Side-chain replacements in a minibinder against a Cardiobacterium copper metallochaperone

The surface covered by the binder was a methionine-rich set of strands, bordered by lysine-bearing loops and one face of a helix. It belonged to a copper metallochaperone from Cardiobacterium, a bacterial analog of Cox17. Nothing was measured at the bench: all structures and effects on binding were predictions.

Target sequence: MKKILILGALISSAAMAAGDVSVSNCLIQEVIPGKQMTGAFFDIENKGKEDVKLTGAAADKITSHVELHEMIHKDGKMEMSQIQEYNVPPGSVHHFKKGGYHVMLMDIEDKNFPKVGETYPLELKLSNGETLKCDAKTITVKEAIEHFKVEDGKAGGHDMKDGHDKKDEAKHEHKHG

Starting binder, 69 residues: MSLEEYLRKEYGLELIDLSSDEVPKDVYNLRSPAVIALILYFDENIKEQEFKVIRNGKSYEFKLKRIEQ

In silico complex, binder last:
Amino acid sequence: MKKILILGALISSAAMAAGDVSVSNCLIQEVIPGKQMTGAFFDIENKGKEDVKLTGAAADKITSHVELHEMIHKDGKMEMSQIQEYNVPPGSVHHFKKGGYHVMLMDIEDKNFPKVGETYPLELKLSNGETLKCDAKTITVKEAIEHFKVEDGKAGGHDMKDGHDKKDEAKHEHKHG
Amino acid sequence: MSLEEYLRKEYGLELIDLSSDEVPKDVYNLRSPAVIALILYFDENIKEQEFKVIRNGKSYEFKLKRIEQ
């Protein structure tokens, strides 16, 4: 037993913390009436020293048709499209959120609609061969919009309206130190 | 209820199809997650927002517009 566990401790021996990727804050939005698809969202963190890519996802209790999608702002318009993979660089945290990168659960049969307040297994497939697992809580459309409005910058307006929108560039310039 | 009725009733928004070609069913369905996400970007100064769904190498355009009172 201990020798098998030692083999499983390859992460510590590498000091690279390779494959030290985690998922948290998993959510599924309820399906809107008359539709057969919805989104799933989460945070993914790579504490390792190597690039890892998210290459797929599964929500087998809900549907077998799962895609990775992005919604990006380009040339004054929002564009939504499928992506095949998403890079998670070392030392980074990435938010798969409404209005950004997300997982689409498609072709959902009515009997398999996720129920508000219940949790469902969500699996994330990584390029390093690992699969991350979480229990995603199903929330209403209204809850999802309110949740991601706060994350998308409503908290900044709640704290202080900041015309310092260029402050991300300016912060790096402002930073003495 | 339809997506258009939902948006009108819950958010006072109108969804307009700007595509010149017939929109495939899967693209039509993908409007739903896109428009719900666009609500994140609507504020009192923005009355309309165009968006695209890109699928199978083709681009389909739509507009979400605030209904005037």

The binder's second helix lay across target Met37, Met71, Met78, Met80, Met104 and Met106 and reached Ile145 on the target helix. Its second strand paired with the backbone of target Met78 and Met80. The starting design served as the first lead.

After I54N, the binder was predicted to hold the target about as tightly as the current lead did. On the binder's second strand, Ile54 had rested against target Glu79 and Ser81, and Asn54 hydrogen-bonded to them instead. The backbone pairing with target Met80 survived, which suggested an even trade of packing for polar contacts. The replacement was not kept.

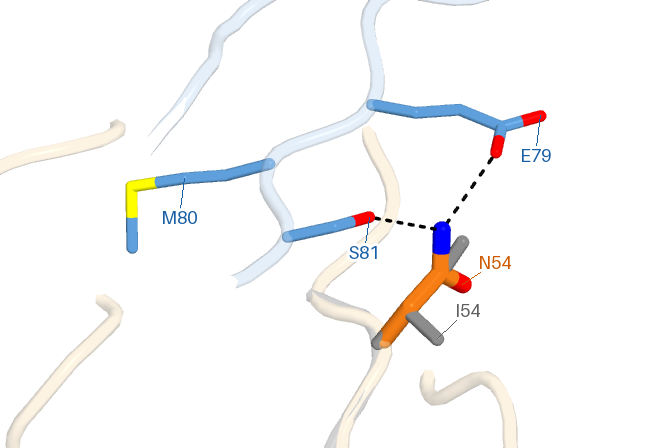
I54N beside target Glu79, Met80 and Ser81, with the old side chain gray, the new one orange and target residues blue. Here and below, any dashes link polar atoms that lie close in one sampled model; only those that persist from model to model count as bonds in the text.

L30S and I36T together made predicted binding far weaker. In the binder's second helix, Leu30 had nestled among target Met37, His69, Met80 and Met106, while Ile36 met target Ile32, Lys98, Val141 and Ile145. The mutant could not be placed reliably on the target, so its contacts were unknown. Small hydroxyl-bearing side chains probably suited these largely nonpolar patches poorly, but the effects of the replacements could not be separated. Both were dropped.

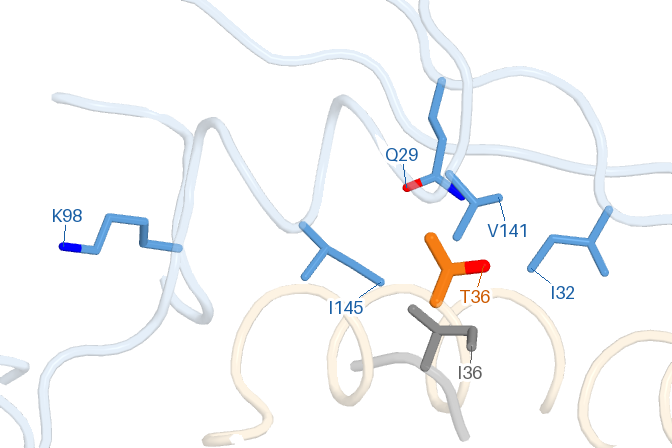
I36T with target Gln29, Ile32, Lys98, Val141 and Ile145.

The next replacement was Y6F, and the modelled hold on the target was looser. Tyr6, in the binder's first helix, had only grazed target Val141, whereas Phe6, lacking the hydroxyl, leaned on target Ile32. These contacts did not explain the loss. The lead kept tyrosine.

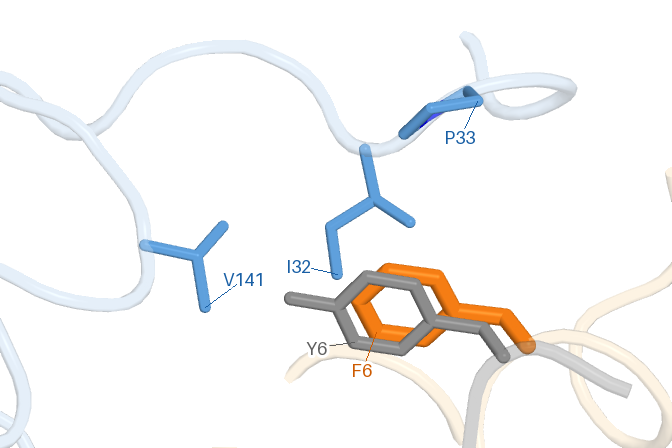
Y6F near target Ile32, Pro33 and Val141.

With P33F in place, the target was predicted to be engaged better than by the current lead. Pro33, in the binder's second helix, had touched target Met37, Met80 and Met104. Phe33 kept the contact with Met104 and reached target Thr38, Gly39, Phe41 and His102. The larger nonpolar side chain probably filled the room left over the glycine, and removing proline may also have suited the helix. This mutant became the current lead.

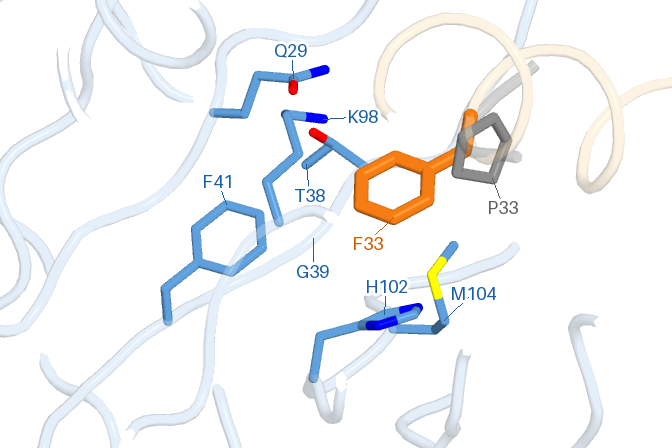
P33F among target Thr38, Gly39, Phe41, His102 and Met104.

As a result of L30A, predicted affinity fell. Binder Leu30 had sat against target Met37, His69, Met80 and Met106, but Ala30 only brushed target Met37, Met80 and Met104. Contacts also shifted elsewhere, with binder Ile36 leaving target Val141. Alanine favors helices, so the likelier cause was the loss of nonpolar bulk among the methionines. Leucine stayed.

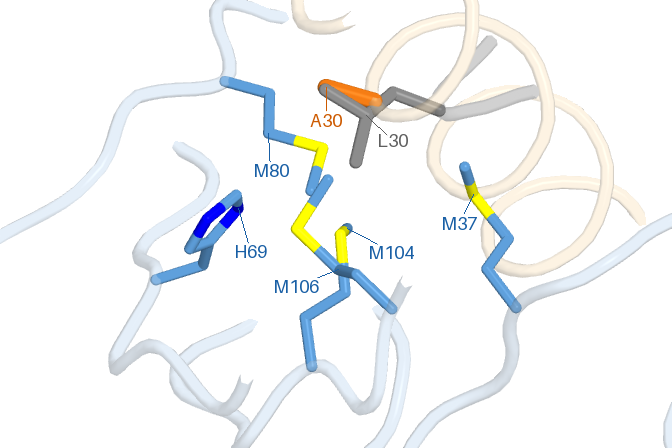
L30A with target Met37, His69, Met80, Met104 and Met106.

What A34Q produced was weaker computed binding. Ala34, in the binder's second helix, had lain against target Met71 and Met80. Gln34 kept both contacts and added a hydrogen bond to the backbone of target Met78. Burying a longer, polar side chain between methionines may have cost more than that bond returned. The replacement was set aside.

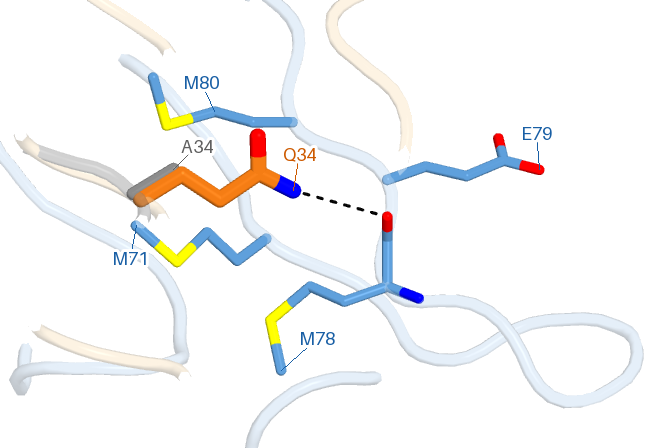
A34Q beside target Met71, Met78, Glu79 and Met80.

After A37I, the binder was expected to grip the target more loosely than the current lead did. Both side chains at this second-helix position touched target Met71 and Lys98, and binder Tyr41 gained contact with target Gly99. The contacts gave no clear cause, though a bulky, beta-branched residue may have crowded the site or strained the helix. The lead was unchanged.

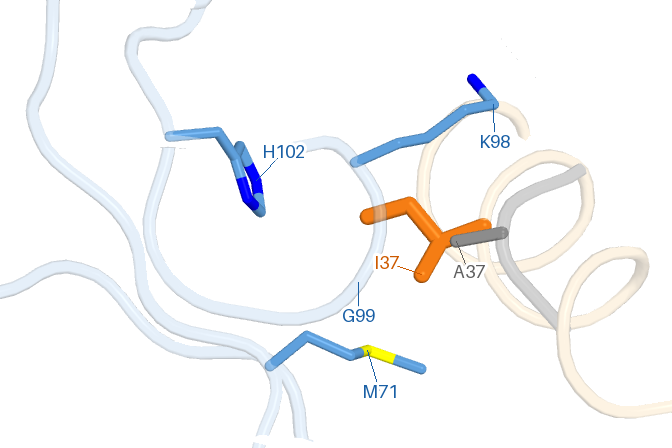
A37I with target Met71, Lys98, Gly99 and His102.

E10Q made predicted binding no different to speak of. Glu10, in the binder's first helix, had lain against target Lys142 and formed a salt bridge with it, while neutral Gln10 found no lasting partner. The charge pair apparently added little, as is common where water competes for both charges. Glutamate was retained.

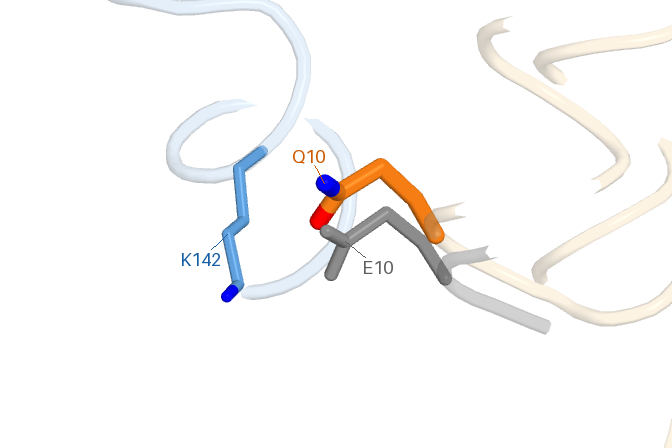
E10Q next to target Lys142.

The next replacement was Y11K, and the computed hold on the target was looser. Tyr11, also in the binder's first helix, had covered target Ile145, but Lys11 made no stable contact. The salt bridge from binder Glu10 to target Lys142 disappeared too, as did packing by binder Leu3 and Tyr6. Trading an aromatic ring for a positive charge near that lysine may have unsettled the first helix. The mutant was discarded.

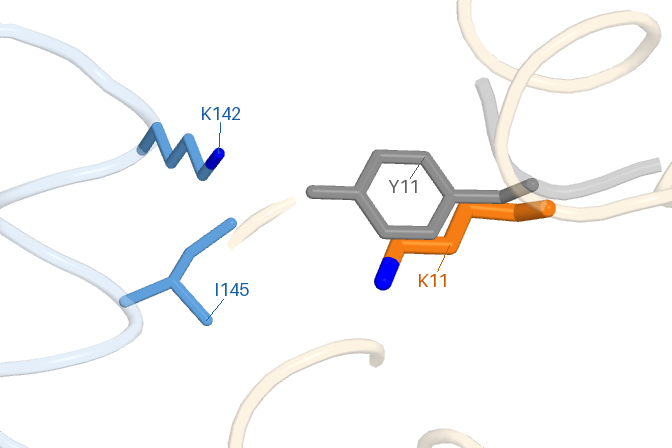
Y11K near target Lys142 and Ile145.

With A37S in place, modelled engagement of the target was better than for the current lead. Binder Ser37 touched target Met71 and Lys98, just as alanine had. Elsewhere, binder Leu3 gained a backbone hydrogen bond to target Pro33, while binder Leu30 and Ala34 lost contact with target Met37 and Met71, respectively. Taken with the isoleucine result, this suggested a site suited to a small, somewhat polar residue, though the contacts did not show why. This mutant became the current lead, carrying P33F and A37S.

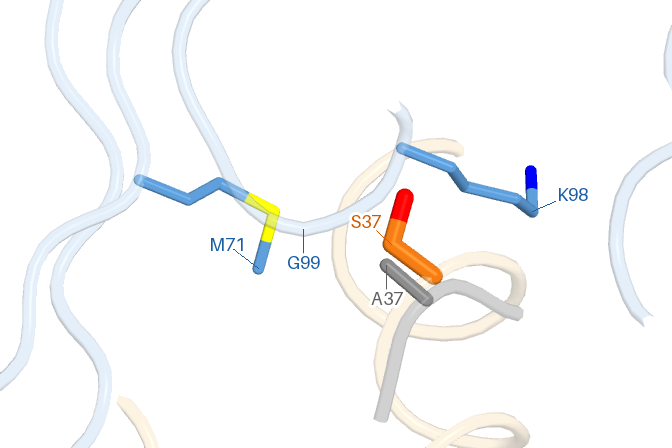
A37S with target Met71, Lys98 and Gly99.

As a result of I36V, predicted affinity was neither clearly gained nor lost. Binder Val36 met target Ile32 and Val141, as Ile36 did in the current lead. A branched nonpolar side chain one carbon smaller seemed sufficient for this patch. The lead kept isoleucine.

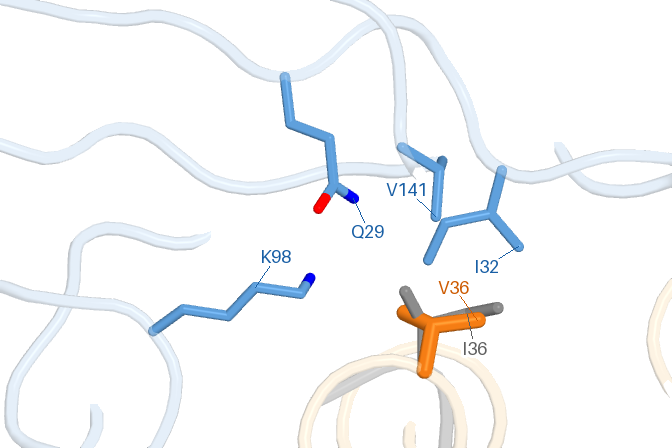
I36V among target Gln29, Ile32, Lys98 and Val141.

What F33M produced was essentially unaltered modelled binding. Binder Met33 retained the phenylalanine's contacts with target Ile32, Gly39, Phe41, His102 and Met104, but not with Thr38. The site therefore appeared to need nonpolar bulk and reach more than an aromatic ring as such. Phenylalanine was carried forward.

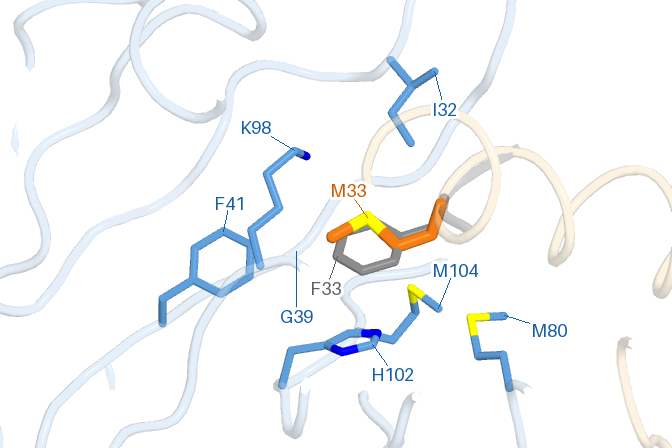
F33M with target Ile32, Gly39, Phe41, His102 and Met104.

After M1I and Y41A, the binder was predicted to hold on about as tightly as the current lead. At the binder's N terminus, either residue bonded to target Gly34 through the backbone. Tyr41, in the binder's second helix, had only skimmed target Met78, Gly99, Asp152 and Lys154, and Ala41 had no persistent contact. Neither side chain seemed to bear much load, although opposing effects could have cancelled. Neither replacement was kept.

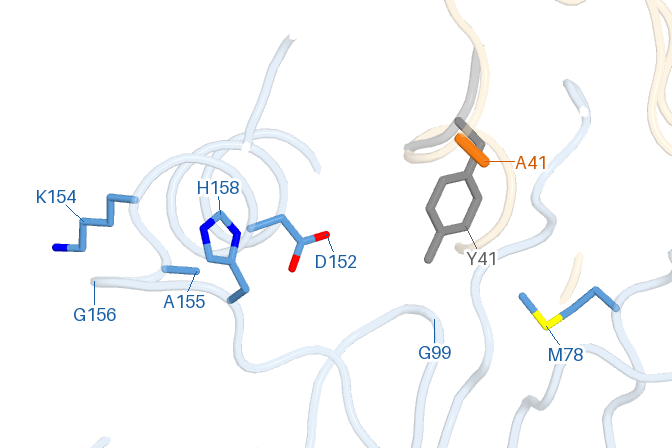
Y41A near target Met78, Gly99, Asp152 and Lys154.

K52R made little difference to computed binding. On the binder's second strand, Arg52 preserved the lysine's backbone bonds to target Met78 and Met80 and its salt bridge with target Glu79. It also pressed against target Lys77, where the added packing may have been offset by repulsion between positive charges. Lysine stayed.

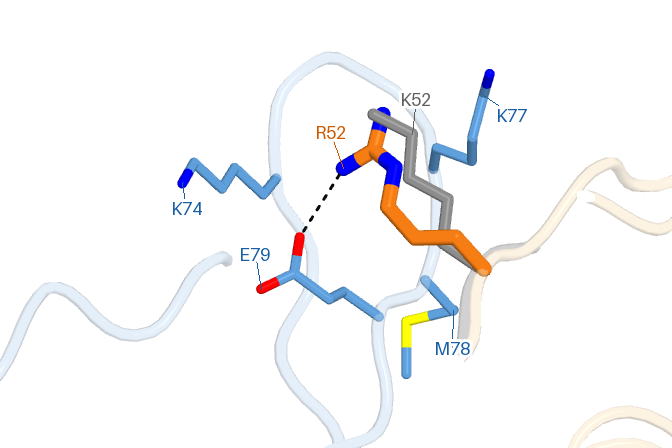
K52R beside target Lys74, Lys77, Met78 and Glu79.

The next replacements were L3F and S32A, and the predicted hold on the target was tighter. In the binder's first helix, Leu3 had touched target Lys35 and bonded to the backbone of target Pro33. Phe3 lost that bond but lay against both Ile32 and Lys35 of the target loop. In the binder's second helix, Ser32 had touched those same residues, and Ala32 kept only Lys35. Binder Asn29 gained a hydrogen bond to that lysine, while binder Lys52 lost its salt bridge with target Glu79. More nonpolar cover over the loop may have helped, but neither replacement could be credited alone. Both passed into the current lead.

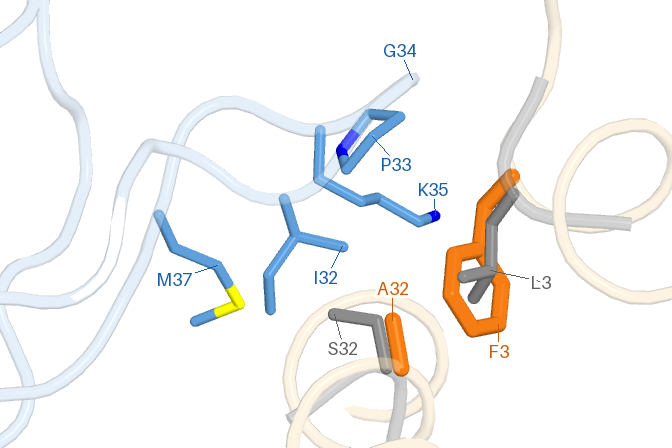
L3F and S32A with target Ile32, Pro33, Gly34, Lys35 and Met37.

With N29D and L40V in place, the target was predicted to be engaged about as well as by the current lead. In the binder's second helix, Asp29 turned the asparagine's hydrogen bond with target Lys35 into a salt bridge. Binder Val40 kept the leucine's contacts with target Lys98, Ile145, Phe148 and Lys149. Both replacements may have been tolerated, or one may have offset the other. Neither was adopted.

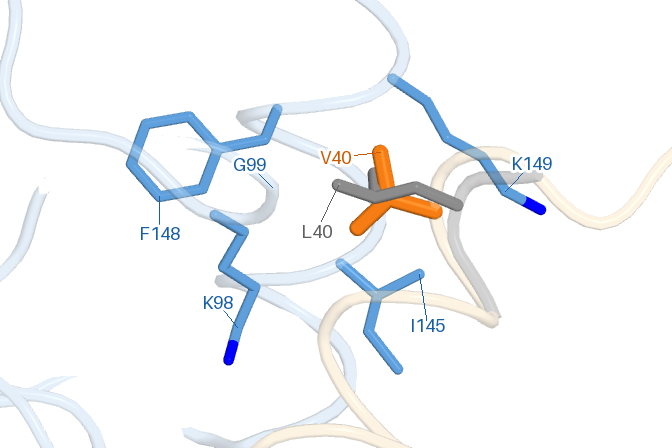
L40V among target Lys98, Ile145, Phe148 and Lys149.

The best design overall carried L3F, S32A, P33F and A37S. It was predicted to bind far better than the starting design, and its interface was modelled with confidence.

Final binder: MSFEEYLRKEYGLELIDLSSDEVPKDVYNLRAFAVISLILYFDENIKEQEFKVIRNGKSYEFKLKRIEQ

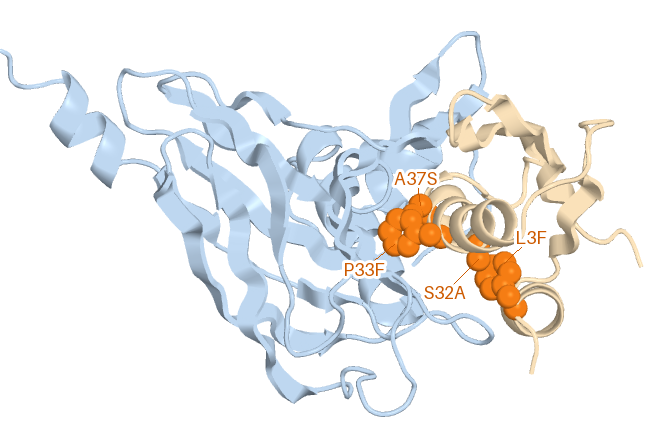
The whole final complex, with the target pale blue, the binder pale orange and the side chains that differ from the start as orange spheres.

The predictions favored a binder that laid a largely nonpolar helix across the target's methionine-rich strands. They called for a large hydrophobic residue, phenylalanine or methionine, at binder position 33 over target Gly39 and Phe41, and for leucine at binder position 30 against target His69, Met80 and Met106. Small residues did best nearby, with alanine at binder position 34 and serine at 37, while isoleucine or valine served at 36. Around this core, the predictions favored binder Tyr11 on target Ile145, tyrosine over phenylalanine at binder position 6, and binder Phe3 together with Ala32 at the target's Lys35 loop.

The binder's paired strand tolerated the replacements tried at positions 52 and 54, which preserved its backbone bonds, and extra hydrogen bonds or salt bridges were no dependable route to better predicted binding. The changes the predictions disfavored in the binder were shrinking Leu30, placing bulky side chains at 34 or 37, putting lysine at 11 and, most of all, making positions 30 and 36 small and polar together.